# Nanobody substitutions against a TfoX N-terminal domain-containing protein

The target is a TfoX N-terminal domain-containing protein from Nocardiaceae.

Target sequence: MAYDELLADRIRDALRDQESLREQKMFGGLAFMVRDRMVVCVGTENRALLVRVDGVREPEYLQLDGAHHAVMGKGRSMGEGWITVDAEALTSEQALQFWVGAALEHHADT

Starting nanobody binder, numbered sequentially along the chain: QVQLVESGGGLVQAEGSLRLSCLVSGDISTAYAMGWYRQAPGKQREFVARIGILGNLKYADSVRGRFTISKDNSKKTLYLQMGSLQPEDTAVYYCRLISLGNYWGQGTQVTVSS

Backbone model:
């Protein structure tokens, strides 16, 4: 199980000022936990980042480049608001900060 | 570095109105989200209203239809217009900026008398 270590470093830096930041292996990748709840998970391959966003706005997020509704093995949906973002869509710092920000917004509501 | 300062709180009679302001020092770019939370004595801090990263507005059910959140980027100010106030709205109201850092204001007291 190999997650994208360079992306993980970028995520770690972006979240460094969050309360109770910790890392946990899950979903085959590296989850970043804030206050014991996941904000994002760094994965492998073309679905490099797993985020949870406001489910009411999921359709709007899915129109953005590289965004896909997240599924588990056997094609099972992970639920409303779970999105994977392709590695190619995260090369800019602006794109990374957008998706981290979307996840932090949802995390603040839960 | 970002700092948030709330103002506009006070004592108001039930059914009255108040407008809260939150002045942001620093870059308030709308990359993420901005919002209002409140905390009554002995209770947990609760969500009131937010302007999200997509520009969407969200309200707690208890305030929907009575409160309006807005912002003025030129003045670097977030607003909460509160109408039809009830004693249950009594709380310290906090401004929050959701960004790479986690920023809260000091709070402003709102007291609604019956």
């Amino acid at each position: 199980m190999a997650y994208d270590e360079l992306l993980a470093d970028r995520i770690r830096d972006a979240l460094r000022d969050q309360e109770s930041l910790r890392e946990q292996k899950m979903f085959g990748g590296l989850a970043f936990m804030v206050r014991d709840r996941m904000v994002v998970c760094v994965g492998t391959e073309n679905r490099a980042l797993l985020v949870r966003v406001d489910g009411v706005r999921e359709p709007e997020y899915l129109q953005l480049d590289g965004a896909h509704h997240a599924v588990m093995g056997k094609g099972r949906s992970m639920g409303e608001g779970w999105i994977t973002v392709d590695a190619e869509a995260l090369t800019s710092e602006q794109a990374l900060q957008f998706w981290v920000g979307a996840a932090l917004e949802h995390h603040a509501d839960t | 570095q970002v700092q948030l300062v709330e103002s506009g709180g006070g004592l108001v009679q039930a059914e009255g109105s108040l407008r809260l302001s939150c002045l942001v020092s620093g870059d308030i770019s709308t990359a993420y989200a901005m919002g209002w939370y409140r905390q009554a004595p002995g209770k947990q801090r609760e969500f009131v209203a937010r302007i999200g990263i997509l520009g969407n507005l969200k309200y707690a059910d208890s305030v929907r239809g009575r409160f309006t959140i807005s912002k003025d980027n030129s003045k670097k100010t977030l607003y909460l217009q509160m109408g039809s106030l009830q004693p249950e709205d009594t709380a310290v109201y906090y401004c929050r900026l959701i960004s790479l850092g986690n920023y809260w204001g000091q709070g402003t007291q709102v007291t609604v008398s019956s």

All structures and binding effects here come from computational prediction rather than measurement.

## A33K/N56L

Binder A33, in CDR1, rests against target E105, and binder N56, in CDR2, against target R57. If A33K/N56L is introduced, binding is predicted to weaken sharply. No reliable binding arrangement emerges. Lysine may be too long for position 33, or leucine may suit the charged surroundings of position 56 poorly.

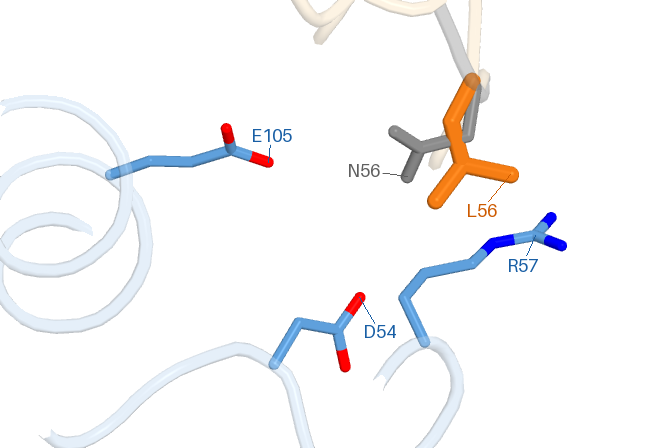
N56L near target D54, R57 and E105, overlaid on the parent's pose, with the old side chain gray, the new one orange and target residues blue. Each close-up shows one of several predicted models, with close polar atoms joined by dashes; some don't hold up in repeat predictions, and the text doesn't count them.

## R50G/G52Y

In CDR2, R50 forms salt bridges with target E105 and D109, while G52 grazes E105. The short version for R50G/G52Y: likely much worse binding. The mutant cannot be placed with confidence. Glycine removes a positive charge facing two carboxylates, and tyrosine adds bulk where there may be little room; either could be responsible.

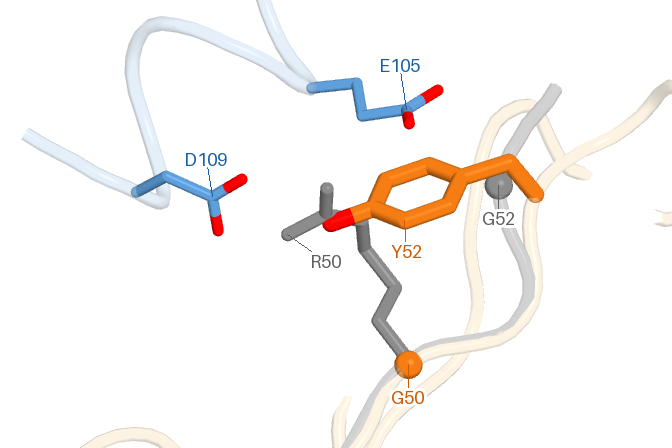
R50G/G52Y near target E105 and D109, overlaid on the parent's pose.

## R50K

Besides its two salt bridges, binder R50 lies against target E105. With R50K, predicted binding comes out far stronger, and this mutant becomes the parent sequence.

K50 keeps both bridges. Binder S99 now meets target G101 and binder Y103 hydrogen-bonds to target D17, although binder K58 loses its bridge to target D109. Lysine's compact charged tip may fit the acidic pair better than arginine's broad guanidinium group.

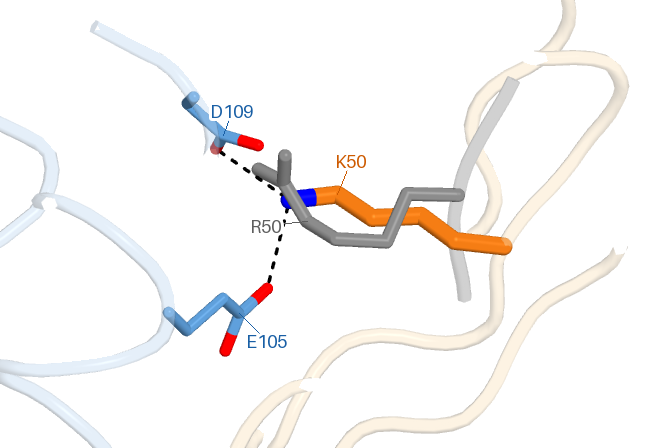
R50K with target E105 and D109.

## K50R/N102S

Binder K50 bridges target E105 and D109, and N102, in CDR3, brushes the target's D17–E19 loop. Following K50R/N102S, the modelled complex shows greatly impaired binding. R50 retains the bridges, while S102 finds no lasting contact. Undoing the previous substitution could explain the drop by itself, so serine's effect is unclear.

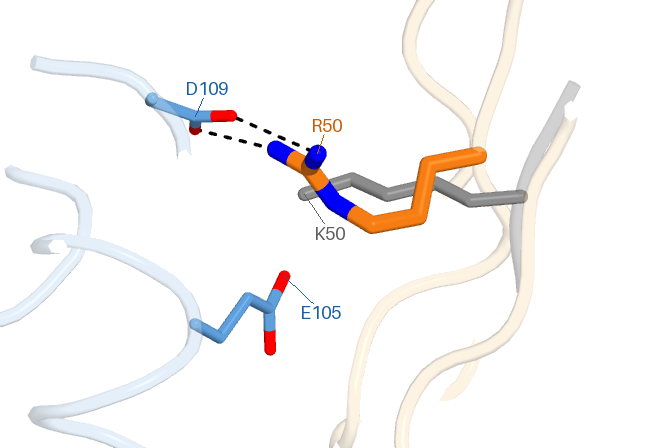
K50R with target E105 and D109.

## S29A/N56H

S29, in CDR1, has no consistent partner, and binder N56 leans on target R57. If S29A/N56H is introduced, binding is expected to improve, and both substitutions enter the parent sequence.

H56 stays against R57 and adds a hydrogen bond to target E60, while A29 only skims target Q97. The imidazole's reach toward E60 is a plausible explanation, but neither substitution is tested alone.

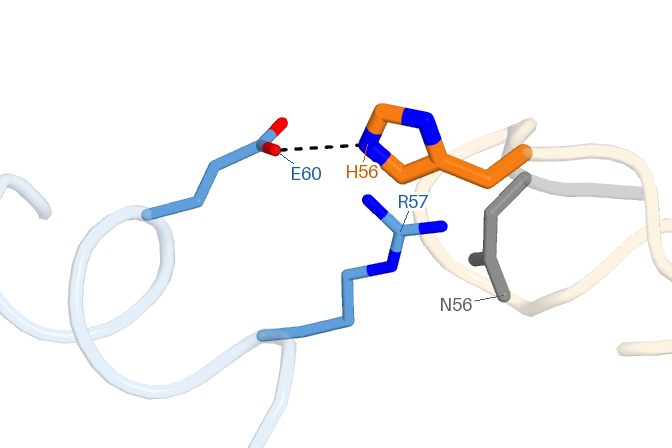
N56H with target R57 and E60.

## A29M

Binder A29 sits at the edge of the interface, just touching target Q97. The short version for A29M: likely worse binding. Methionine makes no stable contact, and binder A31, I98 and L100 lose their packing against target F98, L104 and A14, respectively. The larger side chain may disturb how the loops sit.

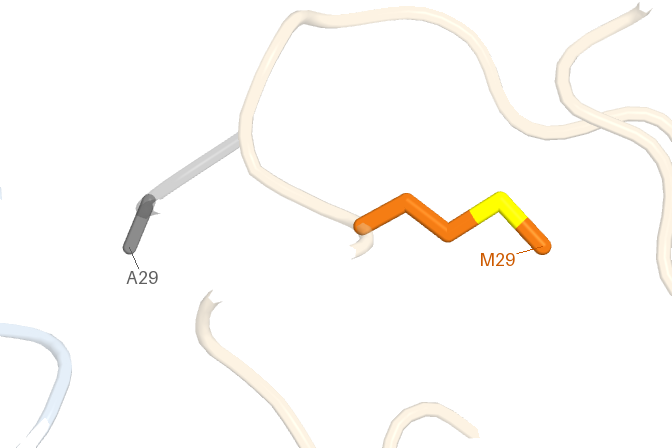
A29M, with the parent overlaid on the mutant's pose and no target residue close enough to draw.

## L54I/Y103D

L54, in CDR2, nestles among target R57, E60, Y61 and F98, while Y103, in CDR3, grazes target D17. With L54I/Y103D, computed binding comes out far weaker than for the parent sequence.

I54 touches the same residues, but the binder shifts, H56 trades its hydrogen bond from target E60 to E105, and D103 has no regular partner. Isoleucine's branching close to the backbone may alter the fit, or aspartate may be repelled by D17.

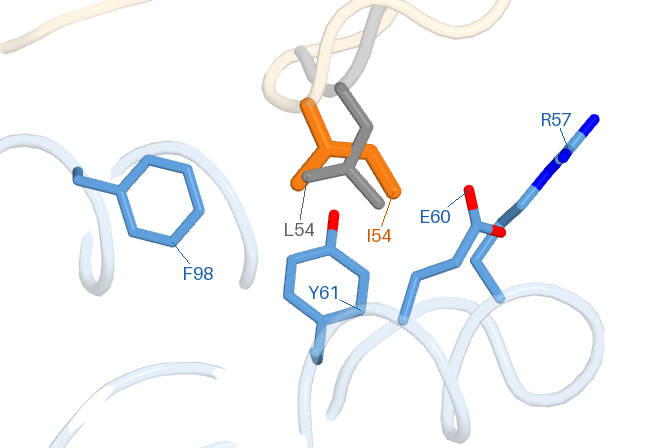
L54I with target R57, E60, Y61 and F98.

## A33S

The methyl group of binder A33 sits against target E105. Following A33S, the complex shows essentially unchanged predicted binding, and the parent sequence keeps alanine. Serine preserves the packing and adds a hydrogen bond to E105. That bond may only repay the cost of taking the hydroxyl out of water.

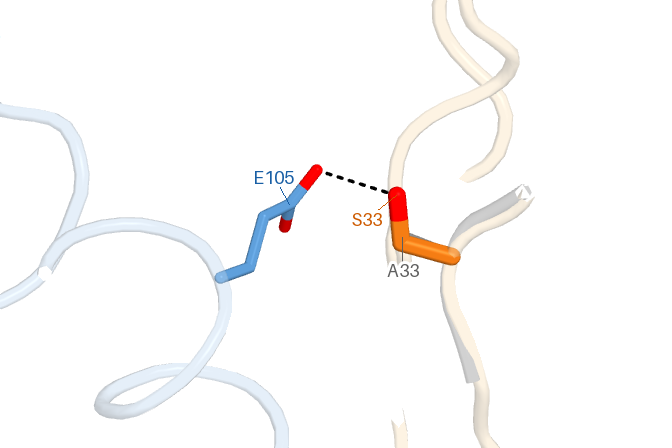
A33S with target E105.

## G52R/I53N

Binder G52 lightly touches target E105. Its neighbor I53 lies against target F98, G101, A102 and E105, and its backbone hydrogen-bonds to E105. If G52R/I53N is introduced, binding is predicted to weaken greatly. No dependable pose is found. Asparagine puts a polar amide on a largely nonpolar patch, and arginine may not fit in glycine's place, despite its complementary charge.

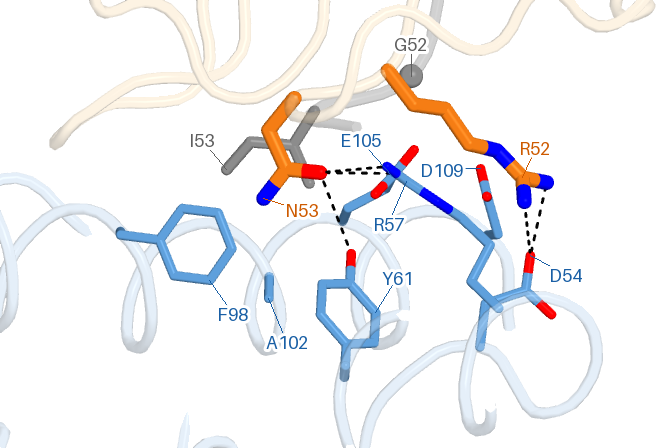
G52R/I53N with target D54, R57, Y61, F98, A102, E105 and D109.

## T30N/L100D

T30, in CDR1, skims target Q94 and Q97. L100, in CDR3, contacts target A14, Q97 and V100, with a backbone hydrogen bond to target Q18. The short version for T30N/L100D: likely much worse binding. The mutant's position on the target is uncertain. A carboxylate could be costly on this partly nonpolar surface, though T30N may also contribute.

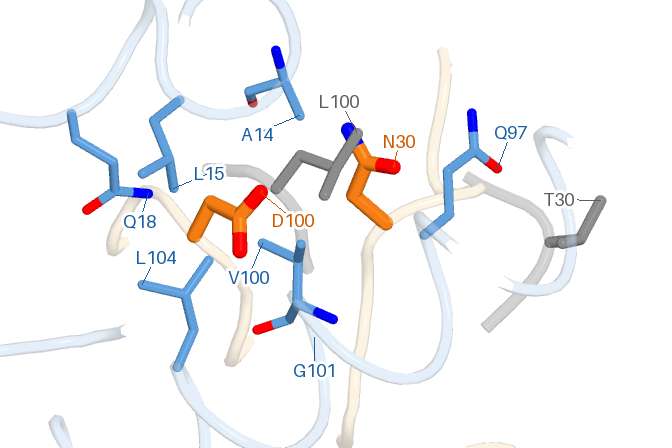
T30N/L100D near target A14, L15, Q18, Q97, V100, G101 and L104, overlaid on the parent's pose.

## L54Y/H56N

Binder L54 sits among target R57, E60, Y61 and F98, and binder H56 touches R57 and hydrogen-bonds to E60. With L54Y/H56N, predicted binding comes out far weaker, and no convincing complex forms. Earlier designs dock with N56, which casts suspicion on tyrosine's bulk, but losing histidine may add to the cost.

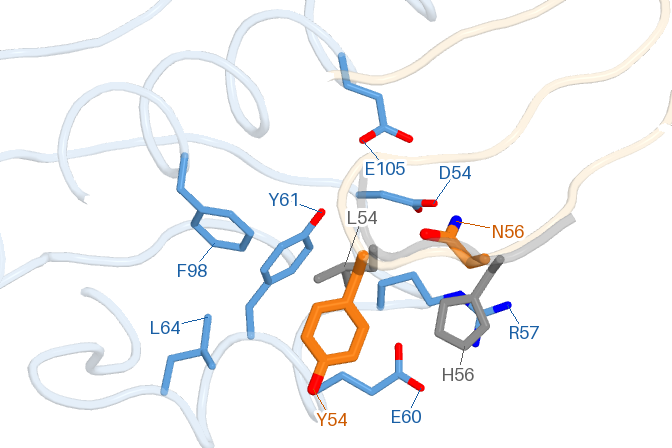
L54Y/H56N with target D54, R57, E60, Y61, L64, F98 and E105.

## A31G/L100Q

A31, in CDR1, touches target F98. Binder L100 lies against target A14, Q97 and V100, and its backbone bonds to target Q18. Following A31G/L100Q, the modelled complex shows improved binding, and the mutant becomes the parent sequence.

G31 has no persistent contact, and Q100 only brushes target Q18 and L104. However, binder G101 now makes a backbone hydrogen bond to Q18, binder S99 returns to target G101, and binder I98 moves from target L104 to E105. The benefit may come from CDR3 resettling, and cannot be assigned to either substitution.

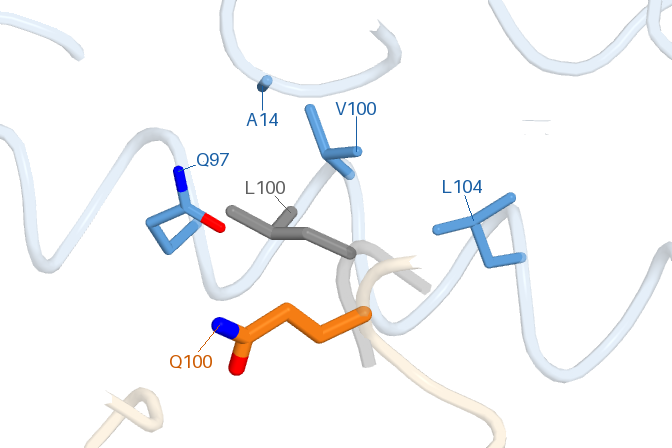
L100Q with target A14, Q97, V100 and L104.

## S99T

S99, in CDR3, sits against G101 in a target helix. If S99T is introduced, binding is expected to weaken. Threonine keeps that contact and also reaches target E105. Glycine allows a close approach to the helix, so the extra methyl group may crowd the interface.

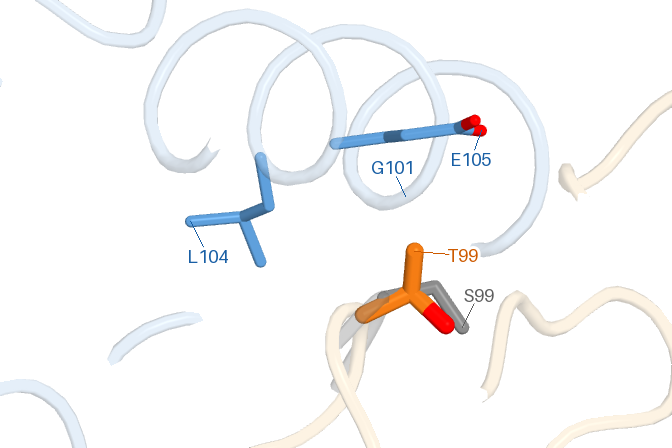
S99T with target G101, L104 and E105.

## I98F/N102Q

In CDR3, I98 rests on target E105 and N102 on target D17. The short version for I98F/N102Q: likely much worse binding. F98 in the binder extends to target A108, but Q102 leaves D17 and only grazes target Q18 and R35. Binder G101 loses its backbone bond to Q18. Either larger side chain could be pushing CDR3 out of place.

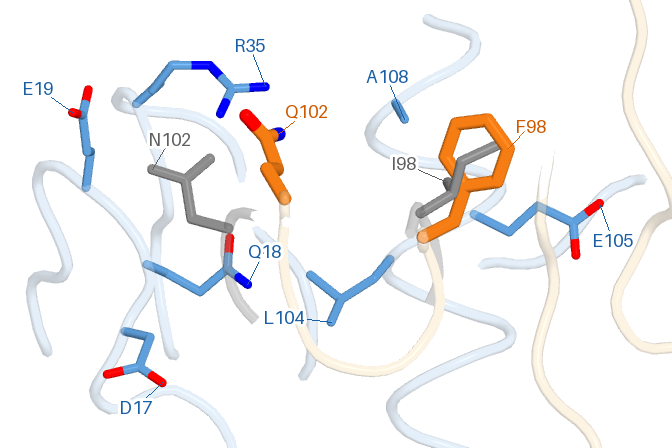
I98F/N102Q with target D17, Q18, E19, R35, L104, E105 and A108.

## K50R

Binder K50 now packs against target E105 while bridging both it and D109. With K50R alone, computed binding comes out weaker than for the parent sequence.

Arginine keeps these interactions, and binder T30 gains hydrogen bonds to target Q97. Yet binder I98 and S99 lose their contacts with target E105 and G101. Since the charge is the same, the preference for lysine probably reflects shape.

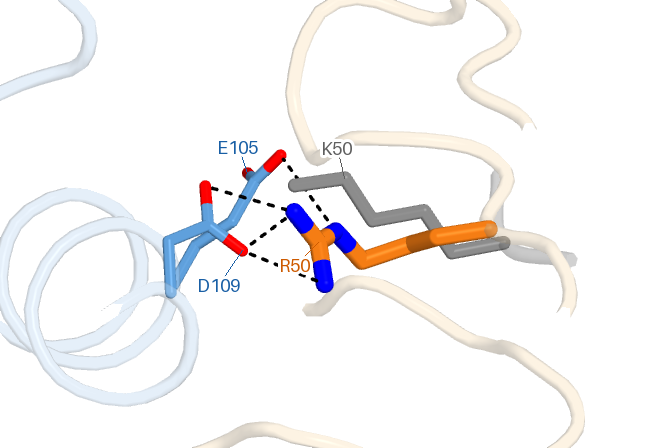
K50R with target E105 and D109.

## G101R

Binder G101, in CDR3, hydrogen-bonds through its backbone to target Q18. Following G101R, the complex shows severely impaired predicted binding.

Arginine forms a salt bridge with target D17 but also approaches the positively charged target R16. The backbone bond to Q18 passes to binder Q100, and binder S99 leaves target G101. Charge repulsion and the loss of glycine's flexibility may outweigh the new bridge.

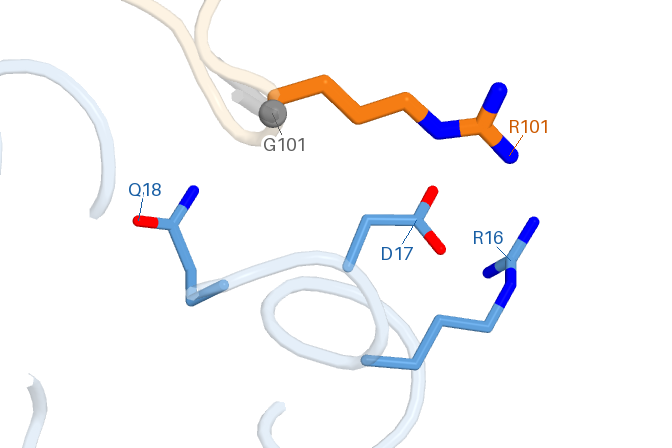
G101R with target R16, D17 and Q18.

## The best design and what the target favors

The best design carries S29A/A31G/R50K/N56H/L100Q. Its interface is modelled with confidence, and its predicted binding is far better than the starting nanobody's.

Final sequence: QVQLVESGGGLVQAEGSLRLSCLVSGDIATGYAMGWYRQAPGKQREFVAKIGILGHLKYADSVRGRFTISKDNSKKTLYLQMGSLQPEDTAVYYCRLISQGNYWGQGTQVTVSS

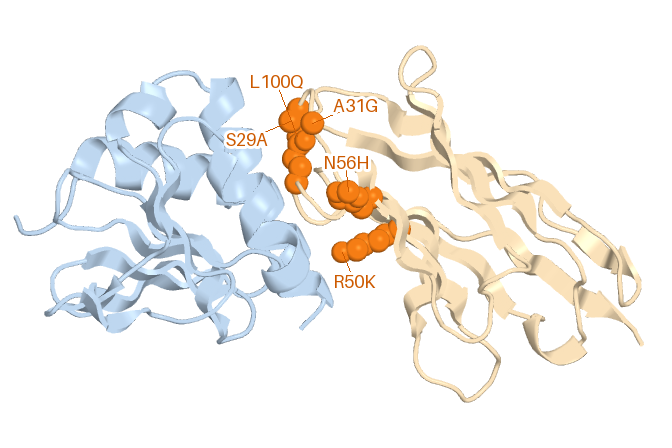
The final complex, with the target pale blue, the binder pale orange and side chains that differ from the start as orange spheres.

The predictions most clearly favor lysine at binder position 50, facing target E105 and D109. Beside E105, they accept alanine or serine at binder position 33. They also favor keeping binder G52, I53 and L54, with the two aliphatic side chains covering target Y61 and F98, and H56 bonding to target E60. The evidence for these CDR2 residues comes from paired substitutions, so it is less direct.

In CDR3, the predictions favor I98 and a small S99 against the target's G101–E105 helix, with binder G101 and N102 along the target's D17–Q18 loop. Position 100 accommodates leucine or neutral glutamine, while aspartate is suspect.

They argue against extra bulk at binder positions 29, 99 and 101, and probably at 52 and 54. Against this target, a new hydrogen bond or salt bridge does not ensure better predicted binding, especially when it displaces existing contacts.